Mutating a nanobody against the DNA invertase Hin

The target is the bacterial DNA invertase Hin, or possibly one domain of it: MRIGYARVSTQEQETRAQLDALSKAGVELIHEEKRSGAILRRPVLDKLLRNLKRGDTLVVYKLDRIARSLKHLLSIIERLQDRGADFESLTEHIDTNTPAGRLMLQMLGAFA

The starting binder is a nanobody (VHH): QVQLQESGGGLVQAGGSLRLSCAASRSLSGNVDLNWYRQPPGMQRELVATILSNGSISYADSVKGRFTISRDRARNTVYLQMNSLKPEDTGVYYCNAYERLYARGITPLYWGQGTQVTVSS

Folding the sequences together gives this model.
Amino acid sequence: MRIGYARVSTQEQETRAQLDALSKAGVELIHEEKRSGAILRRPVLDKLLRNLKRGDTLVVYKLDRIARSLKHLLSIIERLQDRGADFESLTEHIDTNTPAGRLMLQMLGAFA
Amino acid sequence: QVQLQESGGGLVQAGGSLRLSCAASRSLSGNVDLNWYRQPPGMQRELVATILSNGSISYADSVKGRFTISRDRARNTVYLQMNSLKPEDTGVYYCNAYERLYARGITPLYWGQGTQVTVSS
Repeated sequence: MRIGYARVSTQEQETRAQLDALSKAGVELIHEEKRSGAILRRPVLDKLLRNLKRGDTLVVYKLDRIARSLKHLLSIIERLQDRGADFESLTEHIDTNTPAGRLMLQMLGAFA
Repeated sequence: QVQLQESGGGLVQAGGSLRLSCAASRSLSGNVDLNWYRQPPGMQRELVATILSNGSISYADSVKGRFTISRDRARNTVYLQMNSLKPEDTGVYYCNAYERLYARGITPLYWGQGTQVTVSS
């Protein structure tokens, strides 16, 4: 299943661009994270990562919607791999369903 | 679950008009955004028109002034009135709905199967 994750804000145009891109990418369900107050936690993302199943692909508009650093991104990817799930970023054109996408992430992990 | 079914497509001469309908299997009231997309031959699907849950309407620049989106809440139907049609409007037209479930933090997306619109010169 192609499952989207979007971080939504009060800027409606930016939010619509994310949703439109995810919809056109064949996403069937979007999990939306609202900006939390003083805490940088992402409870929607954390729950989503725990509930992904083998064969699912997590789709995001941009990498900065899911990770704050390369190290953080690689930890998220590792969690997905443990569940047999894949990852796709639409703006950066990264797709772990492809050999090129997997190689790119292996190379990035070597530099981390 | 919401099932969407489009109708009203067909062959029309340039300058003509068509009215597309999208019937929903249940009420589309509440926090639902309603959209029409189209896929021209050999091209990617593109957004044509939107009604947001708050009633705001928007159009792609290529169809402004020619197309009108509307809804009939009593019939659970959304319409796309297409006037002054051009050959470049040819494509498969899809109805789409975003059902925002704020309490659950999820937005299911629903697509119709599409209806063909062909505009001949």

Residues are numbered sequentially along each chain, with no antibody scheme applied. Every statement about binding comes from a computed assessment of the interface, and the structures are likewise modelled, not measured.

The site on Hin combines a helical face, carrying Glu12, Arg16, Leu19, Asp20, Ser23 and Lys24, with a loop and strand running from Val27 through Glu32. The binder meets the helix with Asp33 and Asn35 of CDR1, framework residues Tyr37 and Trp111, and Tyr98 of CDR3. Further along CDR3, residues 106 to 109 lie against the strand.

Step 1 is P108N, and it is a predicted loss against the starting design. The binder's Pro108 rests on Hin's Leu29, while the mutant cannot be placed reliably. A small polar amide is plausibly a poor partner for that leucine.

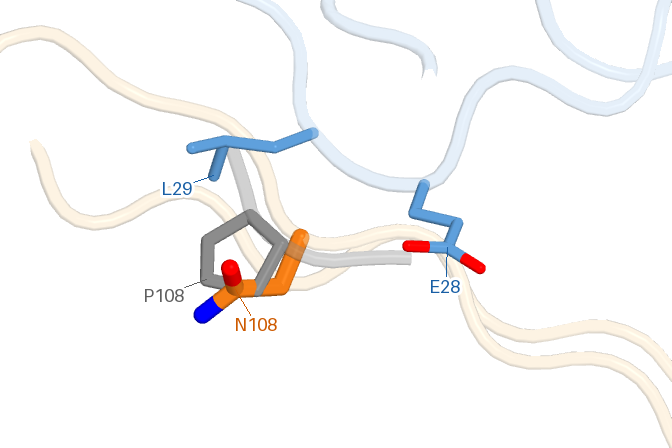
P108N beside Hin's Glu28 and Leu29, with the old side chain gray, the new one orange and target residues blue. Only one of the repeated predictions is pictured each time, with dashes for its possible hydrogen bonds; the description keeps to bonds found in a majority of the models.

Step 2, T107W/L109N, comes out far behind in the prediction. Both CDR3 residues originally pair backbone to backbone with Hin, Thr107 with Ile30 and Leu109 with Glu28. The threonine also hydrogen-bonds to Hin's Glu32, and the leucine sits among Ser23, Glu28, Leu29 and Ile30. No dependable structure emerges, so bulk at 107, polarity at 109 or both could be responsible.

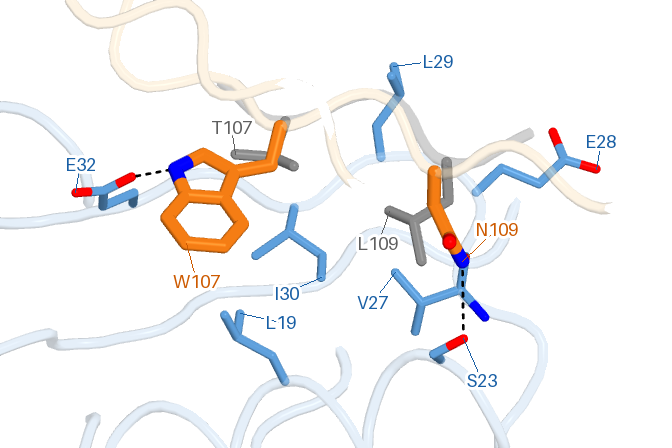
T107W/L109N with Hin's Leu19, Ser23, Val27 through Ile30, and Glu32.

With N96R/L109F in step 3, predicted affinity is again much lower. The binder's Asn96, at the base of CDR3, only grazes Hin's Ser23, which Leu109 also contacts. Two larger side chains may crowd this spot, but their positions are uncertain and neither can be blamed alone.

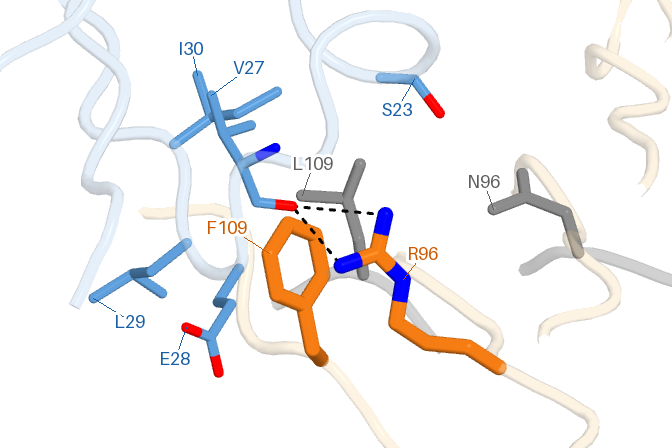
N96R/L109F near Hin's Ser23 and Val27 through Ile30.

Step 4, P108V, leaves predicted binding about level. The valine only brushes Hin's Glu28 and Leu29, so the proline ring seems dispensable. A tie does not replace the incumbent, the best design so far, which is still the starting sequence.

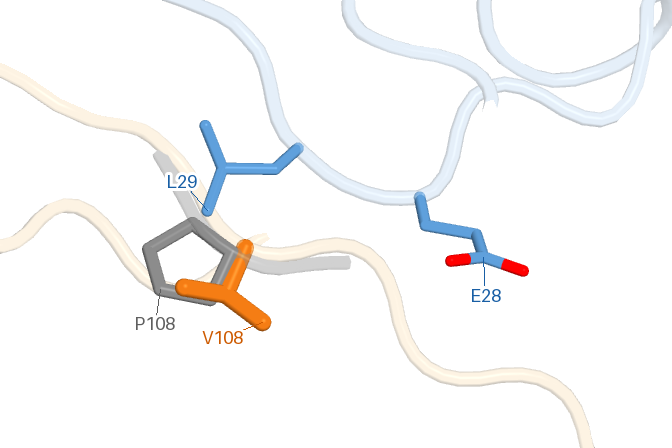
P108V next to Hin's Glu28 and Leu29.

Step 5 tries Y98F/T107F and yields a far poorer predicted binder. The binder's Tyr98 lies against Hin's Leu19 and Ser23, hydrogen-bonding to the leucine's backbone and to the serine, while Thr107 bonds to Hin's Glu32. The mutations remove both hydroxyls and put a ring at 107. Without a trustworthy model of the complex, these effects cannot be separated.

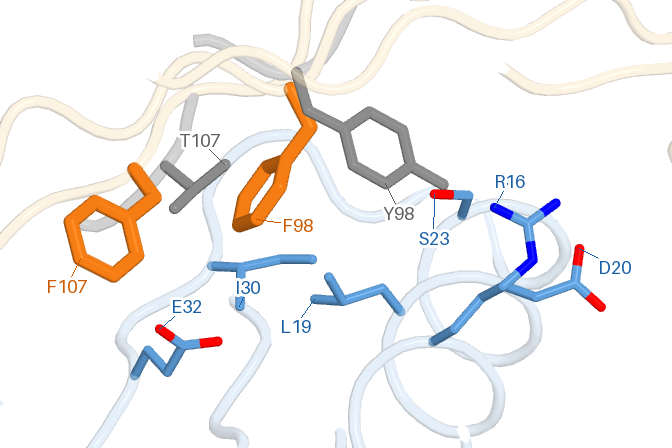
Y98F/T107F among Hin's Arg16, Leu19, Asp20, Ser23, Ile30 and Glu32.

In step 6, L52R makes no real difference to the prediction and is dropped. Leu52, in CDR2, skims Hin's Glu12 and Arg16. Arginine packs against the glutamate and forms a salt bridge with it, but also brings positive charge close to Arg16, so attraction and repulsion may cancel.

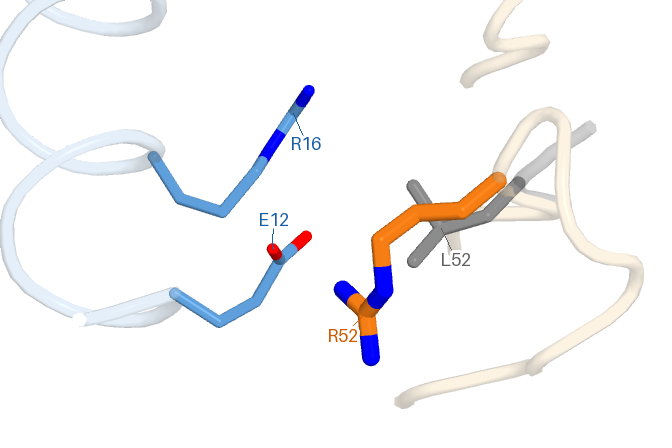
L52R with Hin's Glu12 and Arg16.

Step 7, P108Y, is a predicted gain and becomes the incumbent. Tyrosine contacts Hin's Leu29 as proline does, and its broad ring may cover the leucine better. Elsewhere, the binder's Asn96 gains a hydrogen bond to Hin's Ser23, and Leu109 reaches Hin's Val27. The binder's Tyr98 trades its bond to the Leu19 backbone for one to Asp20, which Tyr37 lets go.

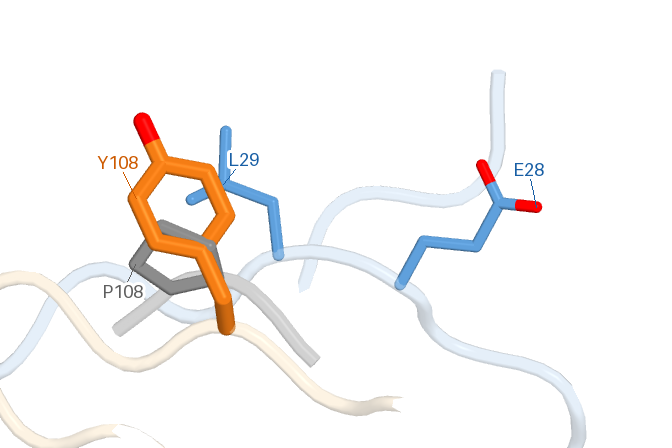
P108Y alongside Hin's Glu28 and Leu29.

D33Q/L109H, step 8, is predicted to weaken binding sharply. The binder's Asp33 forms a salt bridge with Hin's Arg16, despite sitting near the like-charged Glu12, and Leu109 nestles against Hin's Ser23, Val27, Glu28 and Ile30. The mutant has no reliable placement. Losing the charge and putting a polar ring in a partly nonpolar niche are both possible causes.

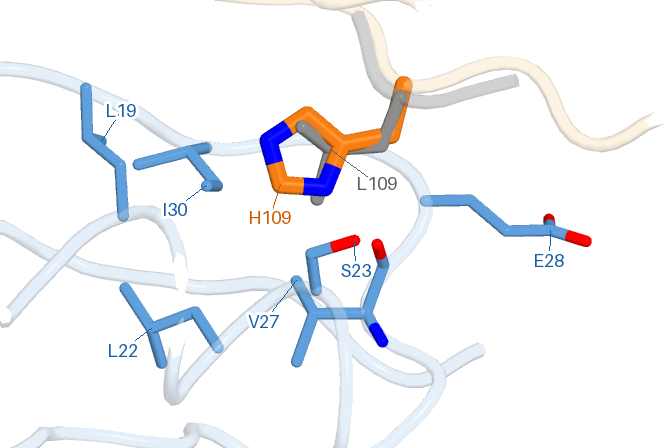
L109H amid Hin's Leu19, Leu22, Ser23, Val27, Glu28 and Ile30.

Step 9 is L109V, which comes out ahead in the prediction and is kept. Valine gives up Hin's Val27 but retains the packing on Ser23, Glu28 and Ile30 and the backbone bond to Glu28. The binder's Tyr37 regains Hin's Asp20, and Tyr98 switches back to the Leu19 backbone. A compact, beta-branched residue favors an extended chain, which may suit this pairing.

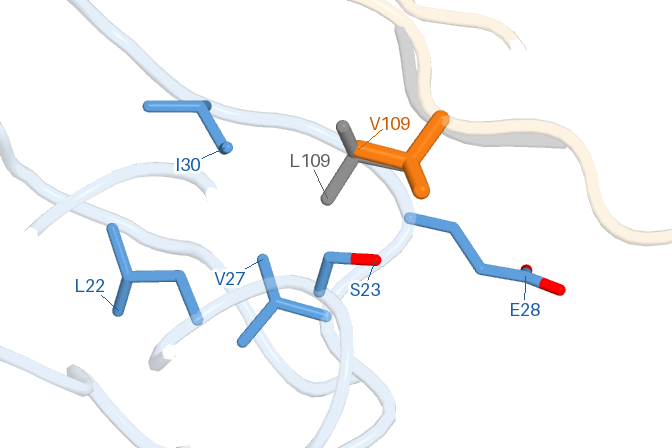
L109V amid Hin's Leu22, Ser23, Val27, Glu28 and Ile30.

Predicted affinity is essentially unchanged by N35A in step 10. Alanine loses the asparagine's hydrogen bond to Hin's Arg16 and makes no consistent contact of its own. Other contacts shuffle, with the binder's Leu52 leaving Arg16 and Ile106 leaving Hin's Leu29. The bond appears to be worth little on balance, though the incumbent keeps Asn35.

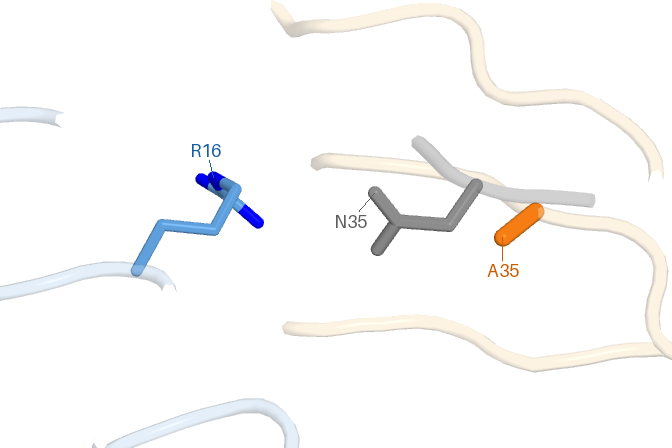
N35A facing Hin's Arg16.

Step 11, G105N/I106L, gives a better predicted binder, and both CDR3 mutations carry forward. Asn105 keeps the glycine's backbone bond to Hin's Glu32 and adds contact with Val44. Leu106 touches Hin's Leu29 and His31, where the isoleucine by now touches only Leu29. The wider packing may explain the gain, even as Tyr98 loses its bond to Hin's Leu19 backbone, but the credit belongs to the pair.

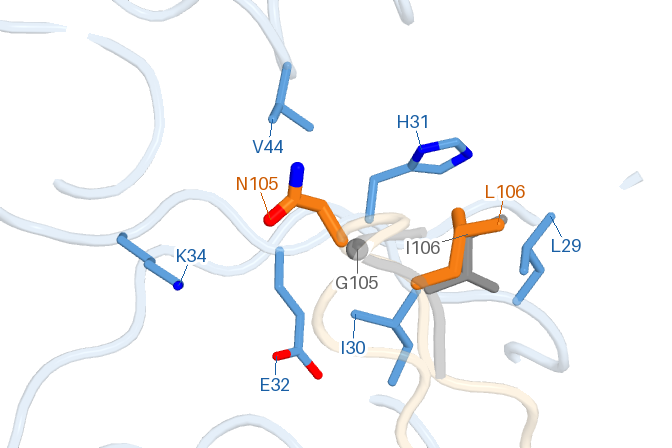
G105N/I106L with Hin's Leu29 through Glu32, Lys34 and Val44.

Step 12 brings T50V/T107I, and predicted affinity is higher, making this the incumbent. In CDR2, Val50 settles against Hin's Arg16, which the threonine hardly reaches, and neighboring Leu52 picks up Hin's Glu12. Ile107 preserves the backbone bond to Hin's Ile30 and swaps the hydrogen bond to Glu32 for packing against Leu19 and Glu32. Both mutations keep beta branching while replacing a hydroxyl with carbon, which probably improves nonpolar contact, though neither is tested alone.

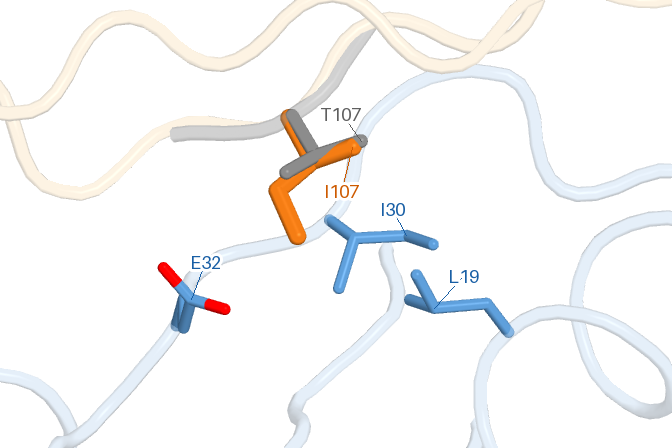
T107I beside Hin's Leu19, Ile30 and Glu32.

R100Y, step 13, ties with the incumbent in the prediction and is set aside. This CDR3 position exchanges a salt bridge with Hin's Glu32 for packing on Leu19, while the binder's Val50 loses touch with Arg16. The changes apparently offset one another.

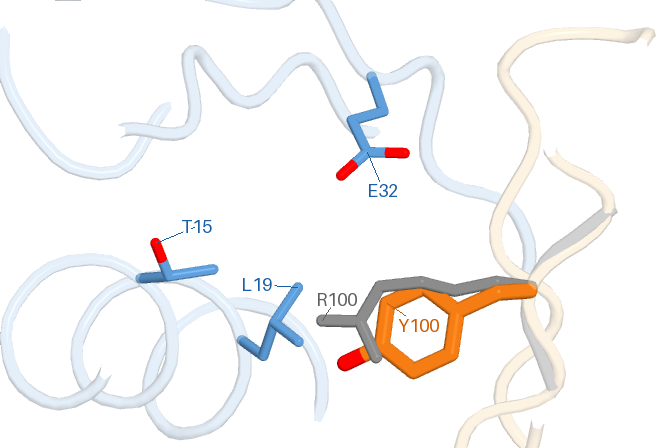
R100Y near Hin's Thr15, Leu19 and Glu32.

Step 14, D33Y/V50D, is a predicted loss. The salt bridge to Hin's Arg16 moves from binder position 33 to Asp50, replacing the valine's packing. Tyr33 hydrogen-bonds to Hin's Glu12 and lies against Arg16 and Leu19, while the binder's Tyr98 loses its Arg16 contact. These contacts look reasonable and do not clearly explain the result.

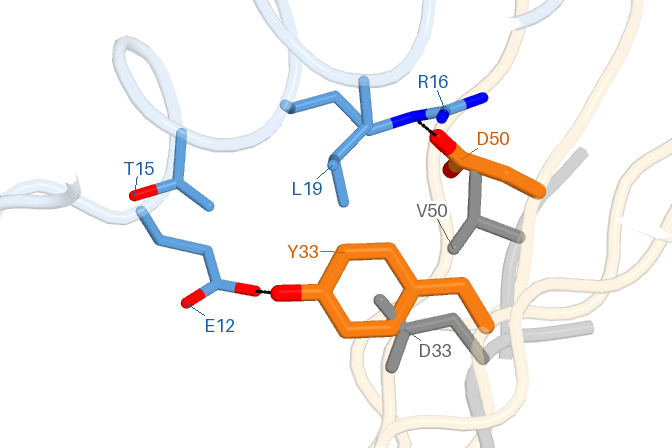
D33Y/V50D with Hin's Glu12, Thr15, Arg16 and Leu19.

In step 15, Y98W is neutral for predicted binding, so the tyrosine stays. Both rings cover Hin's Arg16 and Leu19 and hydrogen-bond to Ser23, with tryptophan packing on Asp20 in place of Ser23. Either aromatic hydrogen-bond donor seems to serve.

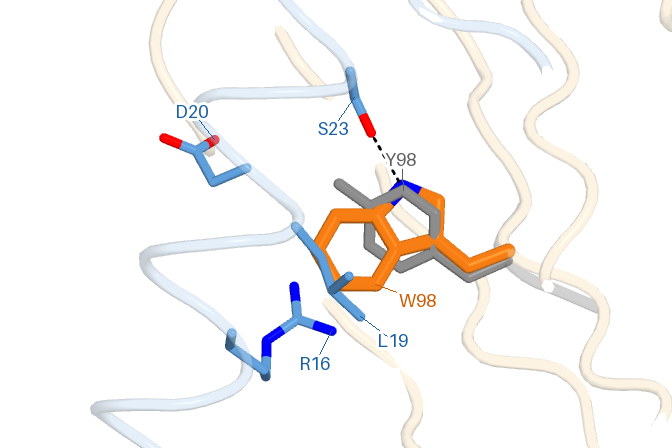
Y98W against Hin's Arg16, Leu19, Asp20 and Ser23.

Step 16, R100K, leaves predicted affinity about where it is and is not adopted. Lysine loses the salt bridge to Hin's Glu32 and merely grazes Leu19, which suggests that the bridge contributes little.

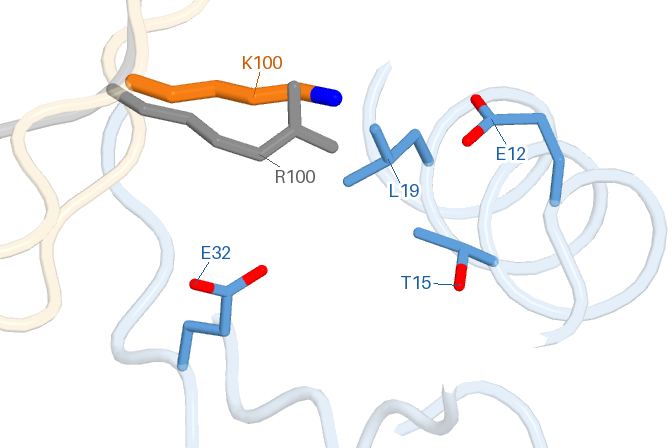
R100K with Hin's Glu12, Thr15, Leu19 and Glu32.

The best design overall carries T50V/G105N/I106L/T107I/P108Y/L109V and is a far better predicted binder than the start, with a confidently modelled interface: QVQLQESGGGLVQAGGSLRLSCAASRSLSGNVDLNWYRQPPGMQRELVAVILSNGSISYADSVKGRFTISRDRARNTVYLQMNSLKPEDTGVYYCNAYERLYARNLIYVYWGQGTQVTVSS

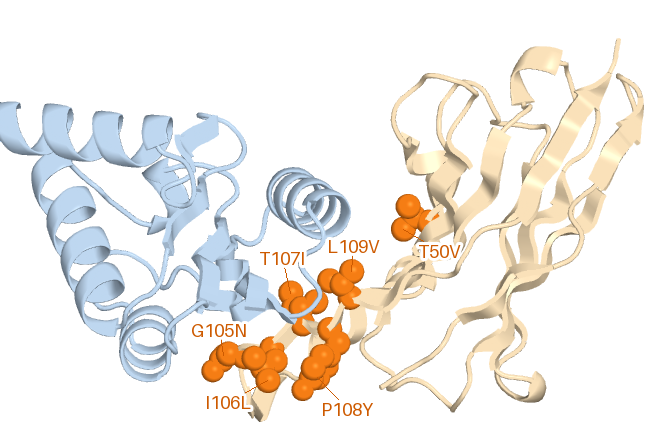
The whole final complex, with Hin pale blue, the binder pale orange and side chains that differ from the start as orange spheres.

The predictions favor a CDR3 that pairs its backbone with Hin's Glu28, Ile30 and Glu32 through binder positions 109, 107 and 105, with mostly nonpolar packing alongside. The cleanest evidence is for a compact valine at 109 and a tyrosine at 108 over Hin's Leu29, since each helps as a single mutation. Asn105 with Leu106, and Ile107 with Val50, are favored as pairs.

On the helix, the favored design surrounds Hin's Arg16 with an acid at binder position 33 and nonpolar residues at 50 and 52, and keeps an aromatic at 98 that can hydrogen-bond to Hin's Ser23. Binder positions 35, 52 and 100 tolerate the substitutions tried, so an extra salt bridge or hydrogen bond is no guarantee of a predicted gain.

The predictions argue against asparagine at 108. They also disfavor designs with a large aromatic at 107, with asparagine, histidine or phenylalanine at 109, or without Asp33, although each of those warnings rests on double mutants.